Sequence changes in a minibinder modelled against a HicB family antitoxin

The target is a HicB family antitoxin from a type II toxin-antitoxin system of Prevotellaceae, or possibly one domain of it. The site consists of an exposed beta-strand edge, the helical surface beside it and nearby loops.

Target sequence: MMEKIIVDVAWCDRNYGGSLGSNVPGAVVFTAPTFEALQKEAKESLEFHIEGLMENGEDVPEWLKNGDYEFEYNIIR

Starting minibinder, 69 residues: GRTFRVHLERPGPNTFRVFARHDGNSVEFYPEAENFPEEARERLDEVFEPEVAEMLLPMVREALEKALQ

A model of the two together, with the target as the first chain:
């Protein structure tokens, strides 16, 4: 089964802002100059974040560890 | 560049871990909830130029707000 990670996306000050949804432990917030770069940043940021959670011994959902997810981008105002 | 990133982890009920990154520079710190805005600014200023720290600080605040929801 594939989990959906919602990425909330906003455009402000000639930059895209993104944040990962609440089914990801903690919080991940990032920006990028283009939507394509934002998508890359979301993927790389989540991978780094998962490693950090595991290094700290935090309880990480199995679907995150297995990569059983896909992003869904939600443009907010 | 214009790519900024903040990670916030909450290993305990009053324990936070913050990681902030821009280009090749990063900082990691463990703020206390009561000192969070001031402590975050101090930690960011240690590693980043003022212009970069000004961009990262509101992102750190946003990360905290999301984690506390």

All structures and effects on binding are computed, not measured, and may be mistaken.

In the starting model, binder Phe4, Val6 and Leu8 pair through their backbones with target Thr31, Val29 and Ala27. Between them, binder Arg5, His7 and Glu9 face the target's helical surface from Glu41 to Asn56. The binder's second helix also lies against the target strand. Each trial alters the best binder so far, called the template, and is compared with it. Changes are carried forward only where stated.

Trial 1, p.His7Leu/p.Arg10Ala, is predicted to be harmless. In the binder's first strand, Leu7 still touches target Val28, Phe48 and His49, but gives up histidine's contact with Ser45 and hydrogen bond to His49. That bond therefore seems dispensable here. Binder loop position 10 only grazes target Glu58 with either side chain.

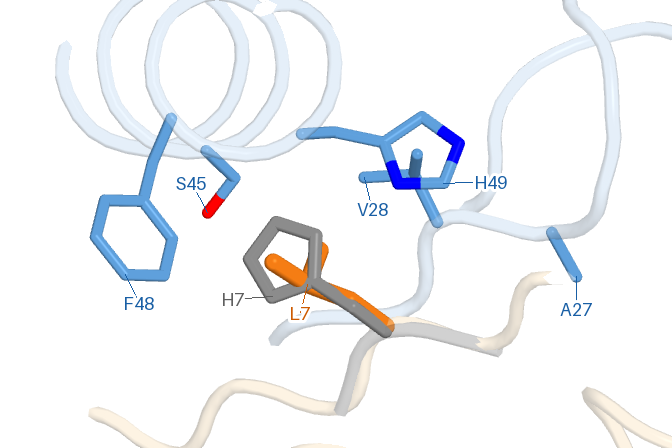
The p.His7Leu change near target Val28, Phe48 and His49, with the old side chain gray, the new one orange and target residues blue. Here and below, any dashes link polar atoms that lie close in one sampled model; a bond that most other predictions lack is treated as absent in the text.

In trial 2, p.Phe19Met/p.Ala63Tyr, the modelled interface deteriorates sharply. Binder Met19 keeps the contact with target Phe48, while Tyr63 presses against target Gly26 and Ala27 from a helix position where alanine hardly reached the target. Binder Arg2 and Thr3 lose contacts, suggesting that the added bulk may disturb the fit farther away.

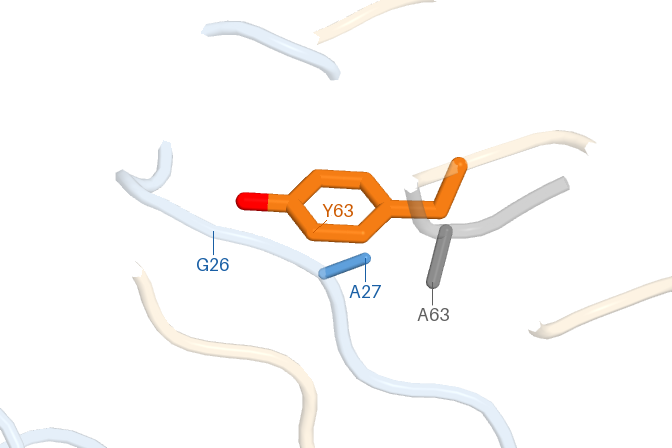
The p.Ala63Tyr change beside target Gly26 and Ala27, with the old binder overlaid on the new pose.

Trial 3 introduces p.His7Ala/p.Glu9Ser, and the variant is predicted to bind much more weakly. It adopts a different pose, with Ala7 against target Phe30 and Ser9 hydrogen-bonded to target His49. The former Glu9 contacts with target Gly52, Leu53 and Asn56 disappear. Shortening both side chains may remove packing that positions the strand.

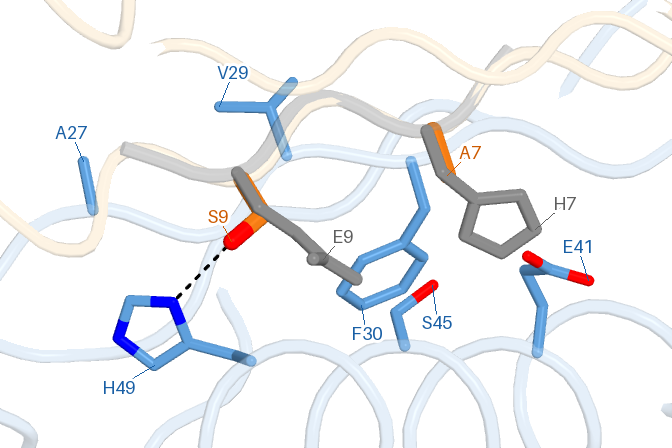
The p.His7Ala/p.Glu9Ser changes near target Phe30 and His49, with the old binder overlaid on the new pose.

Trial 4, p.His7Leu/p.Arg17Tyr, is predicted to be very harmful. Arg17, in the binder's second strand, rested against target Asn56, whereas Tyr17 finds no stable partner. The pose shifts, and binder Leu7 retains only target Phe48 and His49. Since Leu7 is tolerated in trial 1, the tyrosine or the combination is the likelier cause.

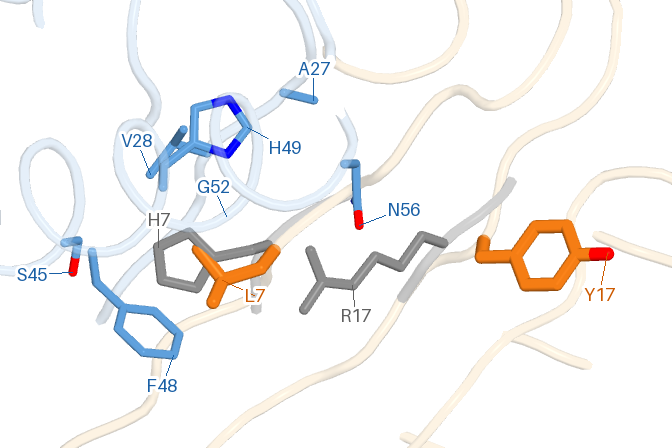
The p.His7Leu/p.Arg17Tyr changes with target Phe48, His49 and Asn56.

With p.Glu9Asn/p.Phe19Trp in trial 5, predicted binding is about the same. Binder Asn9 keeps contact with target Leu53 and loses the hydrogen bond to Asn56, but also removes a negative charge near target Glu58. These effects may offset each other. Binder Trp19, aromatic like its predecessor, still meets target Phe48.

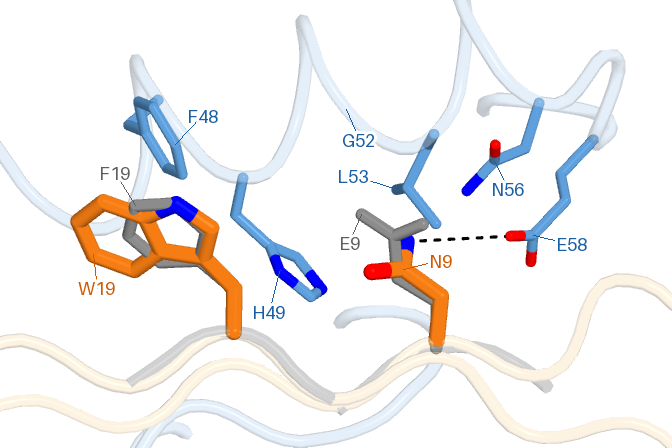
The p.Glu9Asn/p.Phe19Trp changes with target Phe48, Leu53, Asn56 and Glu58.

The trial 6 variant, p.Arg2Pro/p.Glu62Leu, is predicted to bind more tightly. Binder Pro2 loses arginine's hydrogen bond to the backbone of target Arg14, but keeps its own backbone bonds to target Asn15 and Thr31. Proline may stiffen this loop, while Leu62 plausibly suits nonpolar target Val29 better than glutamate does. Binder Lys66 also gains a salt bridge to target Asp8. The contributions cannot be separated, and both changes enter the template.

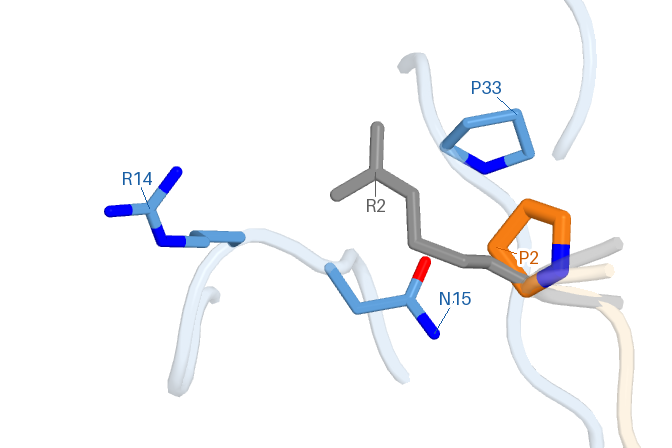
The p.Arg2Pro change beside target Arg14, Asn15 and Pro33.

Trial 7, p.Phe4Leu/p.Arg10Lys, leaves predicted binding essentially level. Binder Leu4 preserves the backbone bonds to target Thr31, though not phenylalanine's packing against it. The backbone of binder Lys10 gains a hydrogen bond to target Glu58, while the salt bridge to target Asp8 is lost. Strand pairing apparently needs no aromatic ring at position 4.

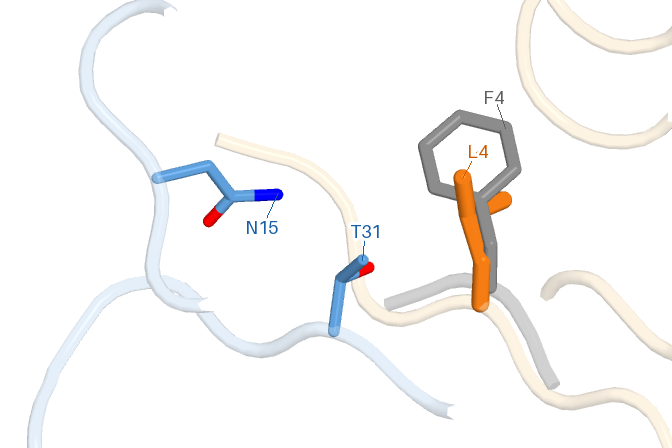
The p.Phe4Leu change beside target Asn15 and Thr31.

In trial 8, p.Leu62Ile/p.Ala63Trp is predicted to be strongly harmful. The pose shifts, binder Trp63 lies against target Ala27, and Ile62 loses leucine's hold on target Val29. As in trial 2, a large ring at position 63 may crowd the helix against the target, although neither trial tests it alone.

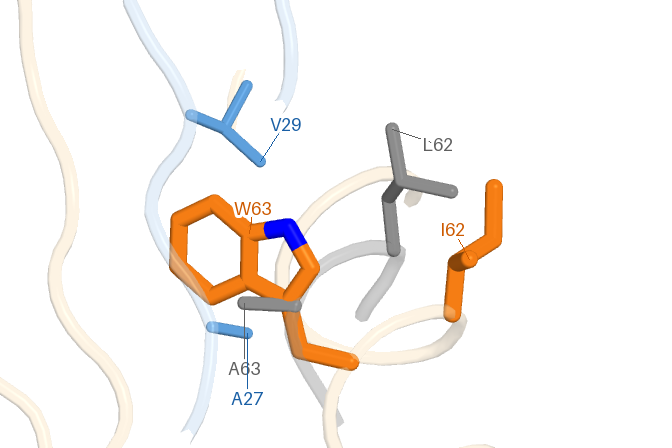
The p.Leu62Ile/p.Ala63Trp changes with target Ala27 and Val29.

Trial 9 makes p.His7Ala/p.Ala67Val, and the modelled interface deteriorates markedly. Binder Ala7 scarcely reaches the target, abandoning histidine's packing against target Val28, Ser45, Phe48 and His49. In the binder helix, Val67 touches target Ala27 as well as Gly26. Alanine is probably too small for position 7, though crowding by Val67 could contribute.

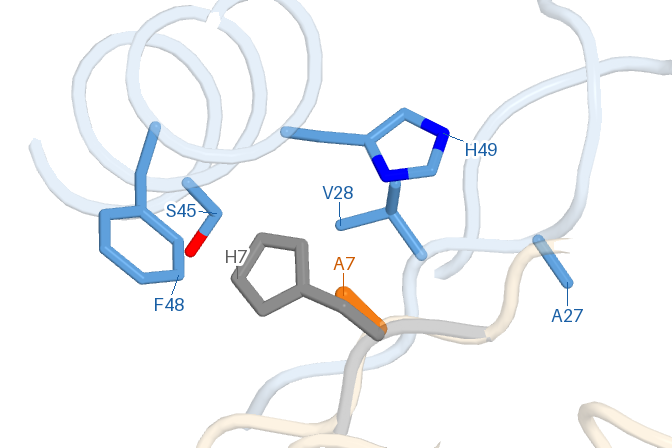
The p.His7Ala change with target Val28, Ser45, Phe48 and His49.

Trial 10, p.Phe4Ile/p.Arg17Tyr, is predicted to be severely harmful. In the template, binder Phe4 pairs with target Thr31 and Arg17 only brushes target Gly52 and Asn56. The variant cannot be placed reliably, so its contacts offer no explanation, but Tyr17 is shared with trial 4.

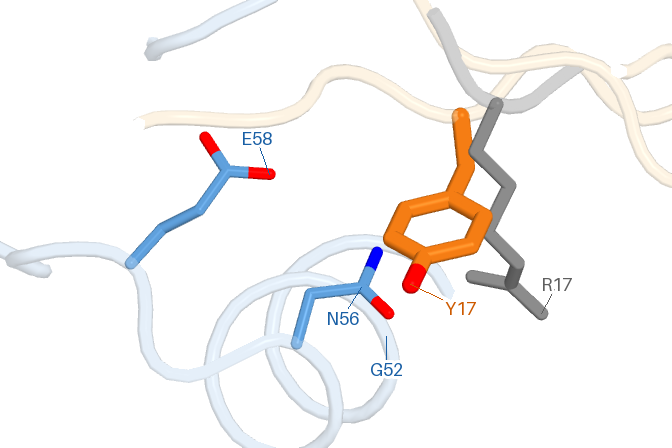
The p.Arg17Tyr change near target Gly52, Asn56 and Glu58, with the variant overlaid on the template's pose.

Carrying p.Pro2Gln/p.Val6Met, the trial 11 variant is predicted to bind far more weakly. Binder Gln2 keeps the backbone bonds but loses proline's contact with target Pro33. Binder Met6 adds packing against target Val29, while binder His7 and Met59 lose target Val28 and Phe30, respectively. The longer side chain at position 6 may unsettle its neighbours.

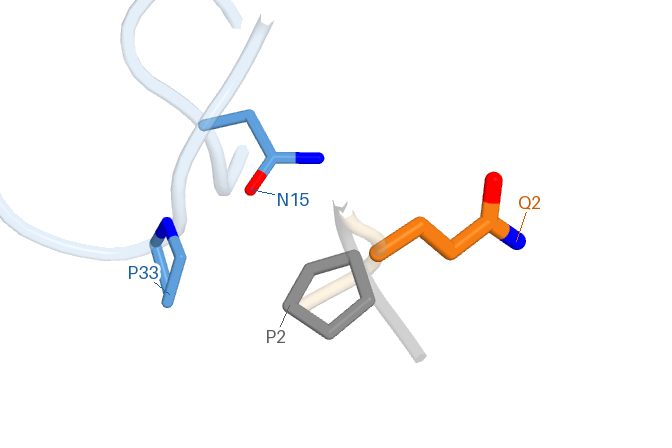
The p.Pro2Gln change beside target Asn15 and Pro33.

In trial 12, p.Glu9Val/p.Tyr30Thr is predicted to be harmless. Binder Val9 rests against target Leu53 and Asn56 without glutamate's hydrogen bond or its charge near target Glu58, and binder Arg17 now bonds to Asn56. Binder loop position 30 goes from marginal contact to none that persists. Position 9 again appears not to need an acid.

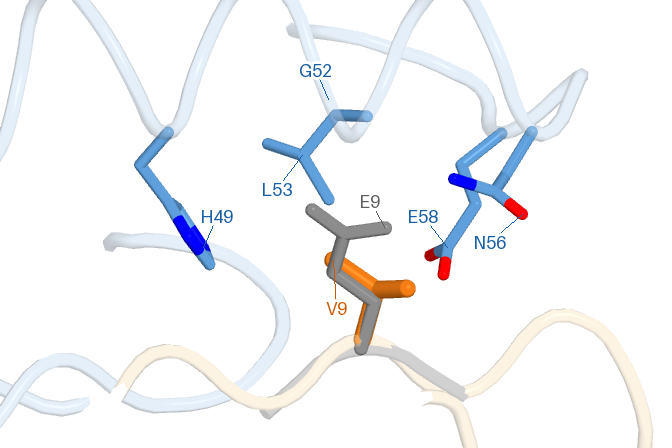
The p.Glu9Val change with target Leu53, Asn56 and Glu58.

Under p.His7Leu/p.Glu9Ser in trial 13, the modelled interface deteriorates greatly. Binder Leu7 meets target Ser45 and Phe48, and Ser9 moves to target Phe48 and His49. The strand slips by two residues, pairing binder Val6 with target Thr31 and binder Leu8 with target Val29. Ser9 also bonds to His49 in trial 3, so it may encourage a displaced strand.

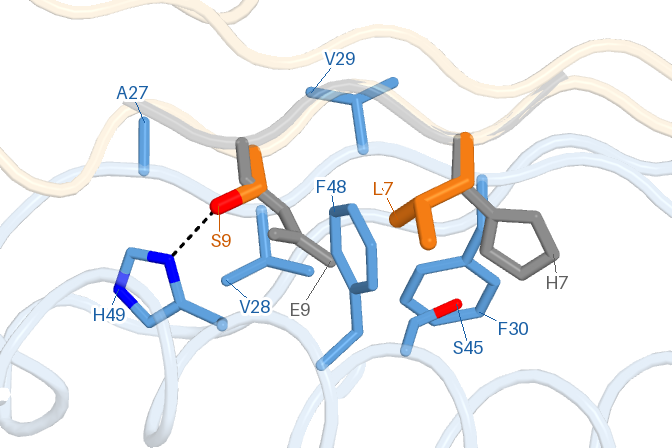
The p.His7Leu/p.Glu9Ser changes near target Ser45, Phe48 and His49, with the old binder overlaid on the new pose.

Trial 14 gives a p.Phe4Arg/p.Val6Leu variant that is predicted to bind much more weakly. Both positions lose their pairing with target Thr31 and Val29, and the binder sits in a different pose. A charge at position 4, extra bulk at position 6, or both may be incompatible with the paired strand.

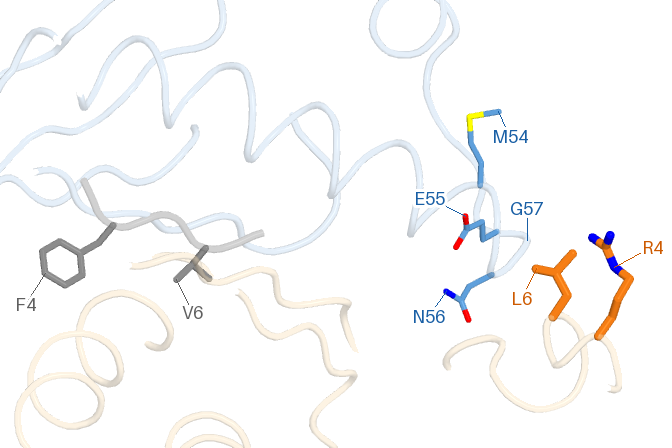
The p.Phe4Arg/p.Val6Leu changes with target Met54 to Gly57, with the old binder overlaid on the new pose.

Trial 15, p.Thr3Val/p.Leu8Ser, is predicted to be very harmful. Binder Val3 still touches target Glu41 and Ser8 still pairs with target Ala27, so the direct contacts do not explain the result. Contacts with target Asp8, Pro33 and Gly52 lapse elsewhere. Replacing leucine with a small polar residue might weaken the binder's own core.

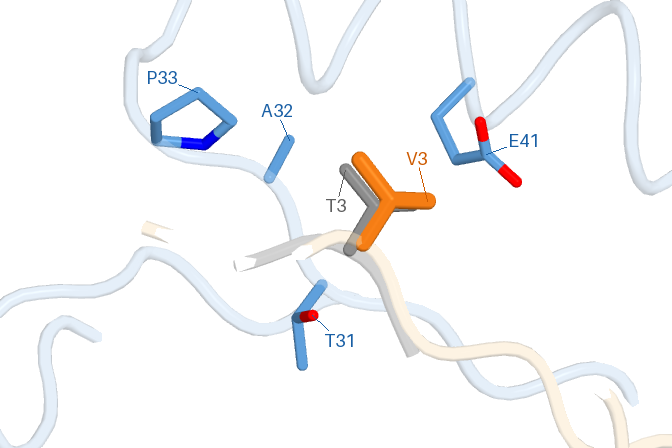
The p.Thr3Val change with target Thr31, Ala32, Pro33 and Glu41.

In trial 16, p.Phe4Leu/p.His7Val, the modelled interface improves. Binder Leu4 retains pairing and packing with target Thr31, and Val7 covers target Val28, Phe48 and His49. Binder Glu9 takes over hydrogen bonding to His49, and Arg5 adds a salt bridge to target Glu44, although the bridge to target Asp8 is lost. Valine favors strands and may be the main contributor, given trial 7, but it is not tested alone. Both changes enter the template.

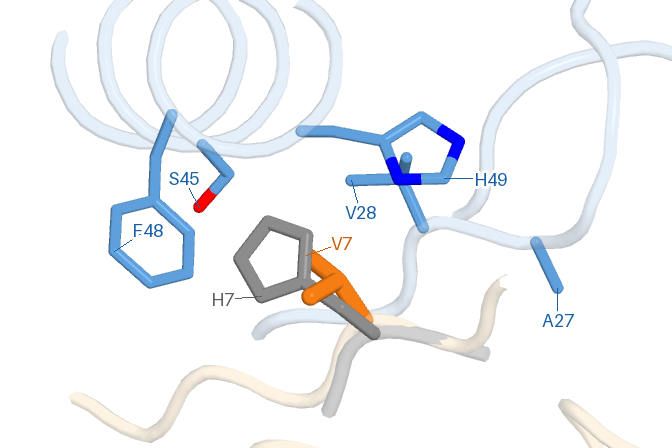
The p.His7Val change with target Val28, Phe48 and His49.

With p.Val7Leu/p.Met59Phe, the trial 17 variant is predicted to bind far more weakly. Binder Leu7 touches the same residues as valine, but Glu9 loses its bond to target His49. In the binder helix, Phe59 keeps target Val29 and Thr31 but loses Phe30. A rigid ring may follow this surface less well than flexible methionine, though either change could be responsible.

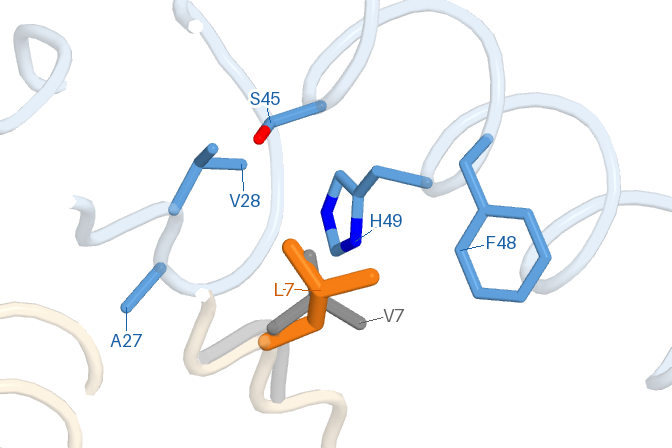
The p.Val7Leu change with target Val28, Phe48 and His49.

Trial 18, p.Pro2Tyr/p.Pro11Asn, is predicted to be harmful. Binder Tyr2 adds a backbone bond to target Ala32, and Asn11 replaces proline's packing against target Asn56 with a hydrogen bond. Binder Glu9 trades contacts with target His49 and Gly52 for new ones with Leu53 and Asn56. Greater loop flexibility without the prolines may outweigh the added bonds.

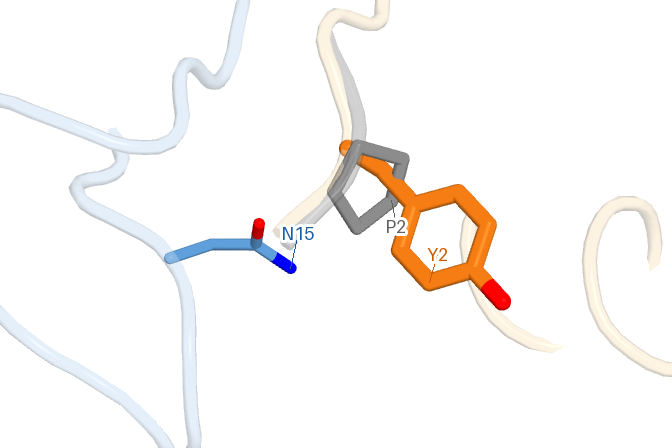
The p.Pro2Tyr change beside target Asn15.

The best design overall is the trial 16 template, which carries p.Arg2Pro/p.Phe4Leu/p.His7Val/p.Glu62Leu. It is predicted to bind more tightly than the starting design, and its interface is modelled with confidence.

Final sequence: GPTLRVVLERPGPNTFRVFARHDGNSVEFYPEAENFPEEARERLDEVFEPEVAEMLLPMVRLALEKALQ

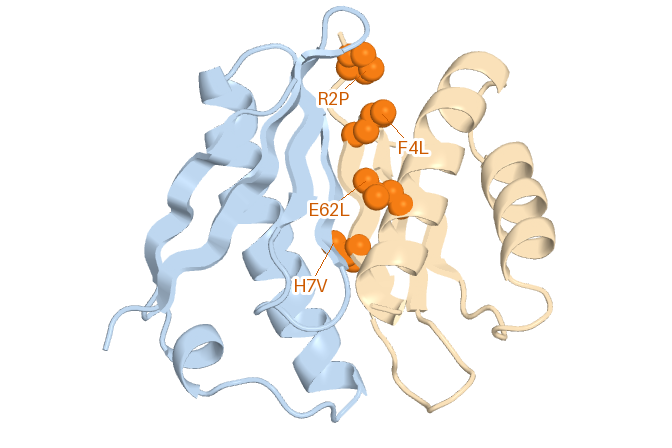
The final complex, with the target pale blue, the binder pale orange and side chains that differ from the start as orange spheres.

Against this target, the predictions favor a binder strand whose positions 4, 6 and 8 pair with target Thr31, Val29 and Ala27. Nonpolar side chains suit these positions: leucine or phenylalanine at 4, valine at 6 and leucine at 8. On the strand's other face, they favor Arg5 against acidic target Glu41 and Glu44, and a medium-sized residue at 7, valine in the best design, against target Val28, Phe48 and His49. Binder position 9 accepts glutamate, asparagine or valine, each reaching target Leu53, and position 19 accepts phenylalanine or tryptophan against target Phe48. The favored helix covers target Val29 with Met59 and Leu62 and keeps alanine at 63 and 67, while prolines occupy loop positions 2 and 11.

Because all changes come in pairs, what to avoid is an inference. The predictions disfavor binders with alanine at 7, serine at 8 or 9, arginine at 4, longer side chains at 6, tyrosine at 17, or aromatic rings at 59 or 63. They favor side chains that fit closely while leaving the strand in register.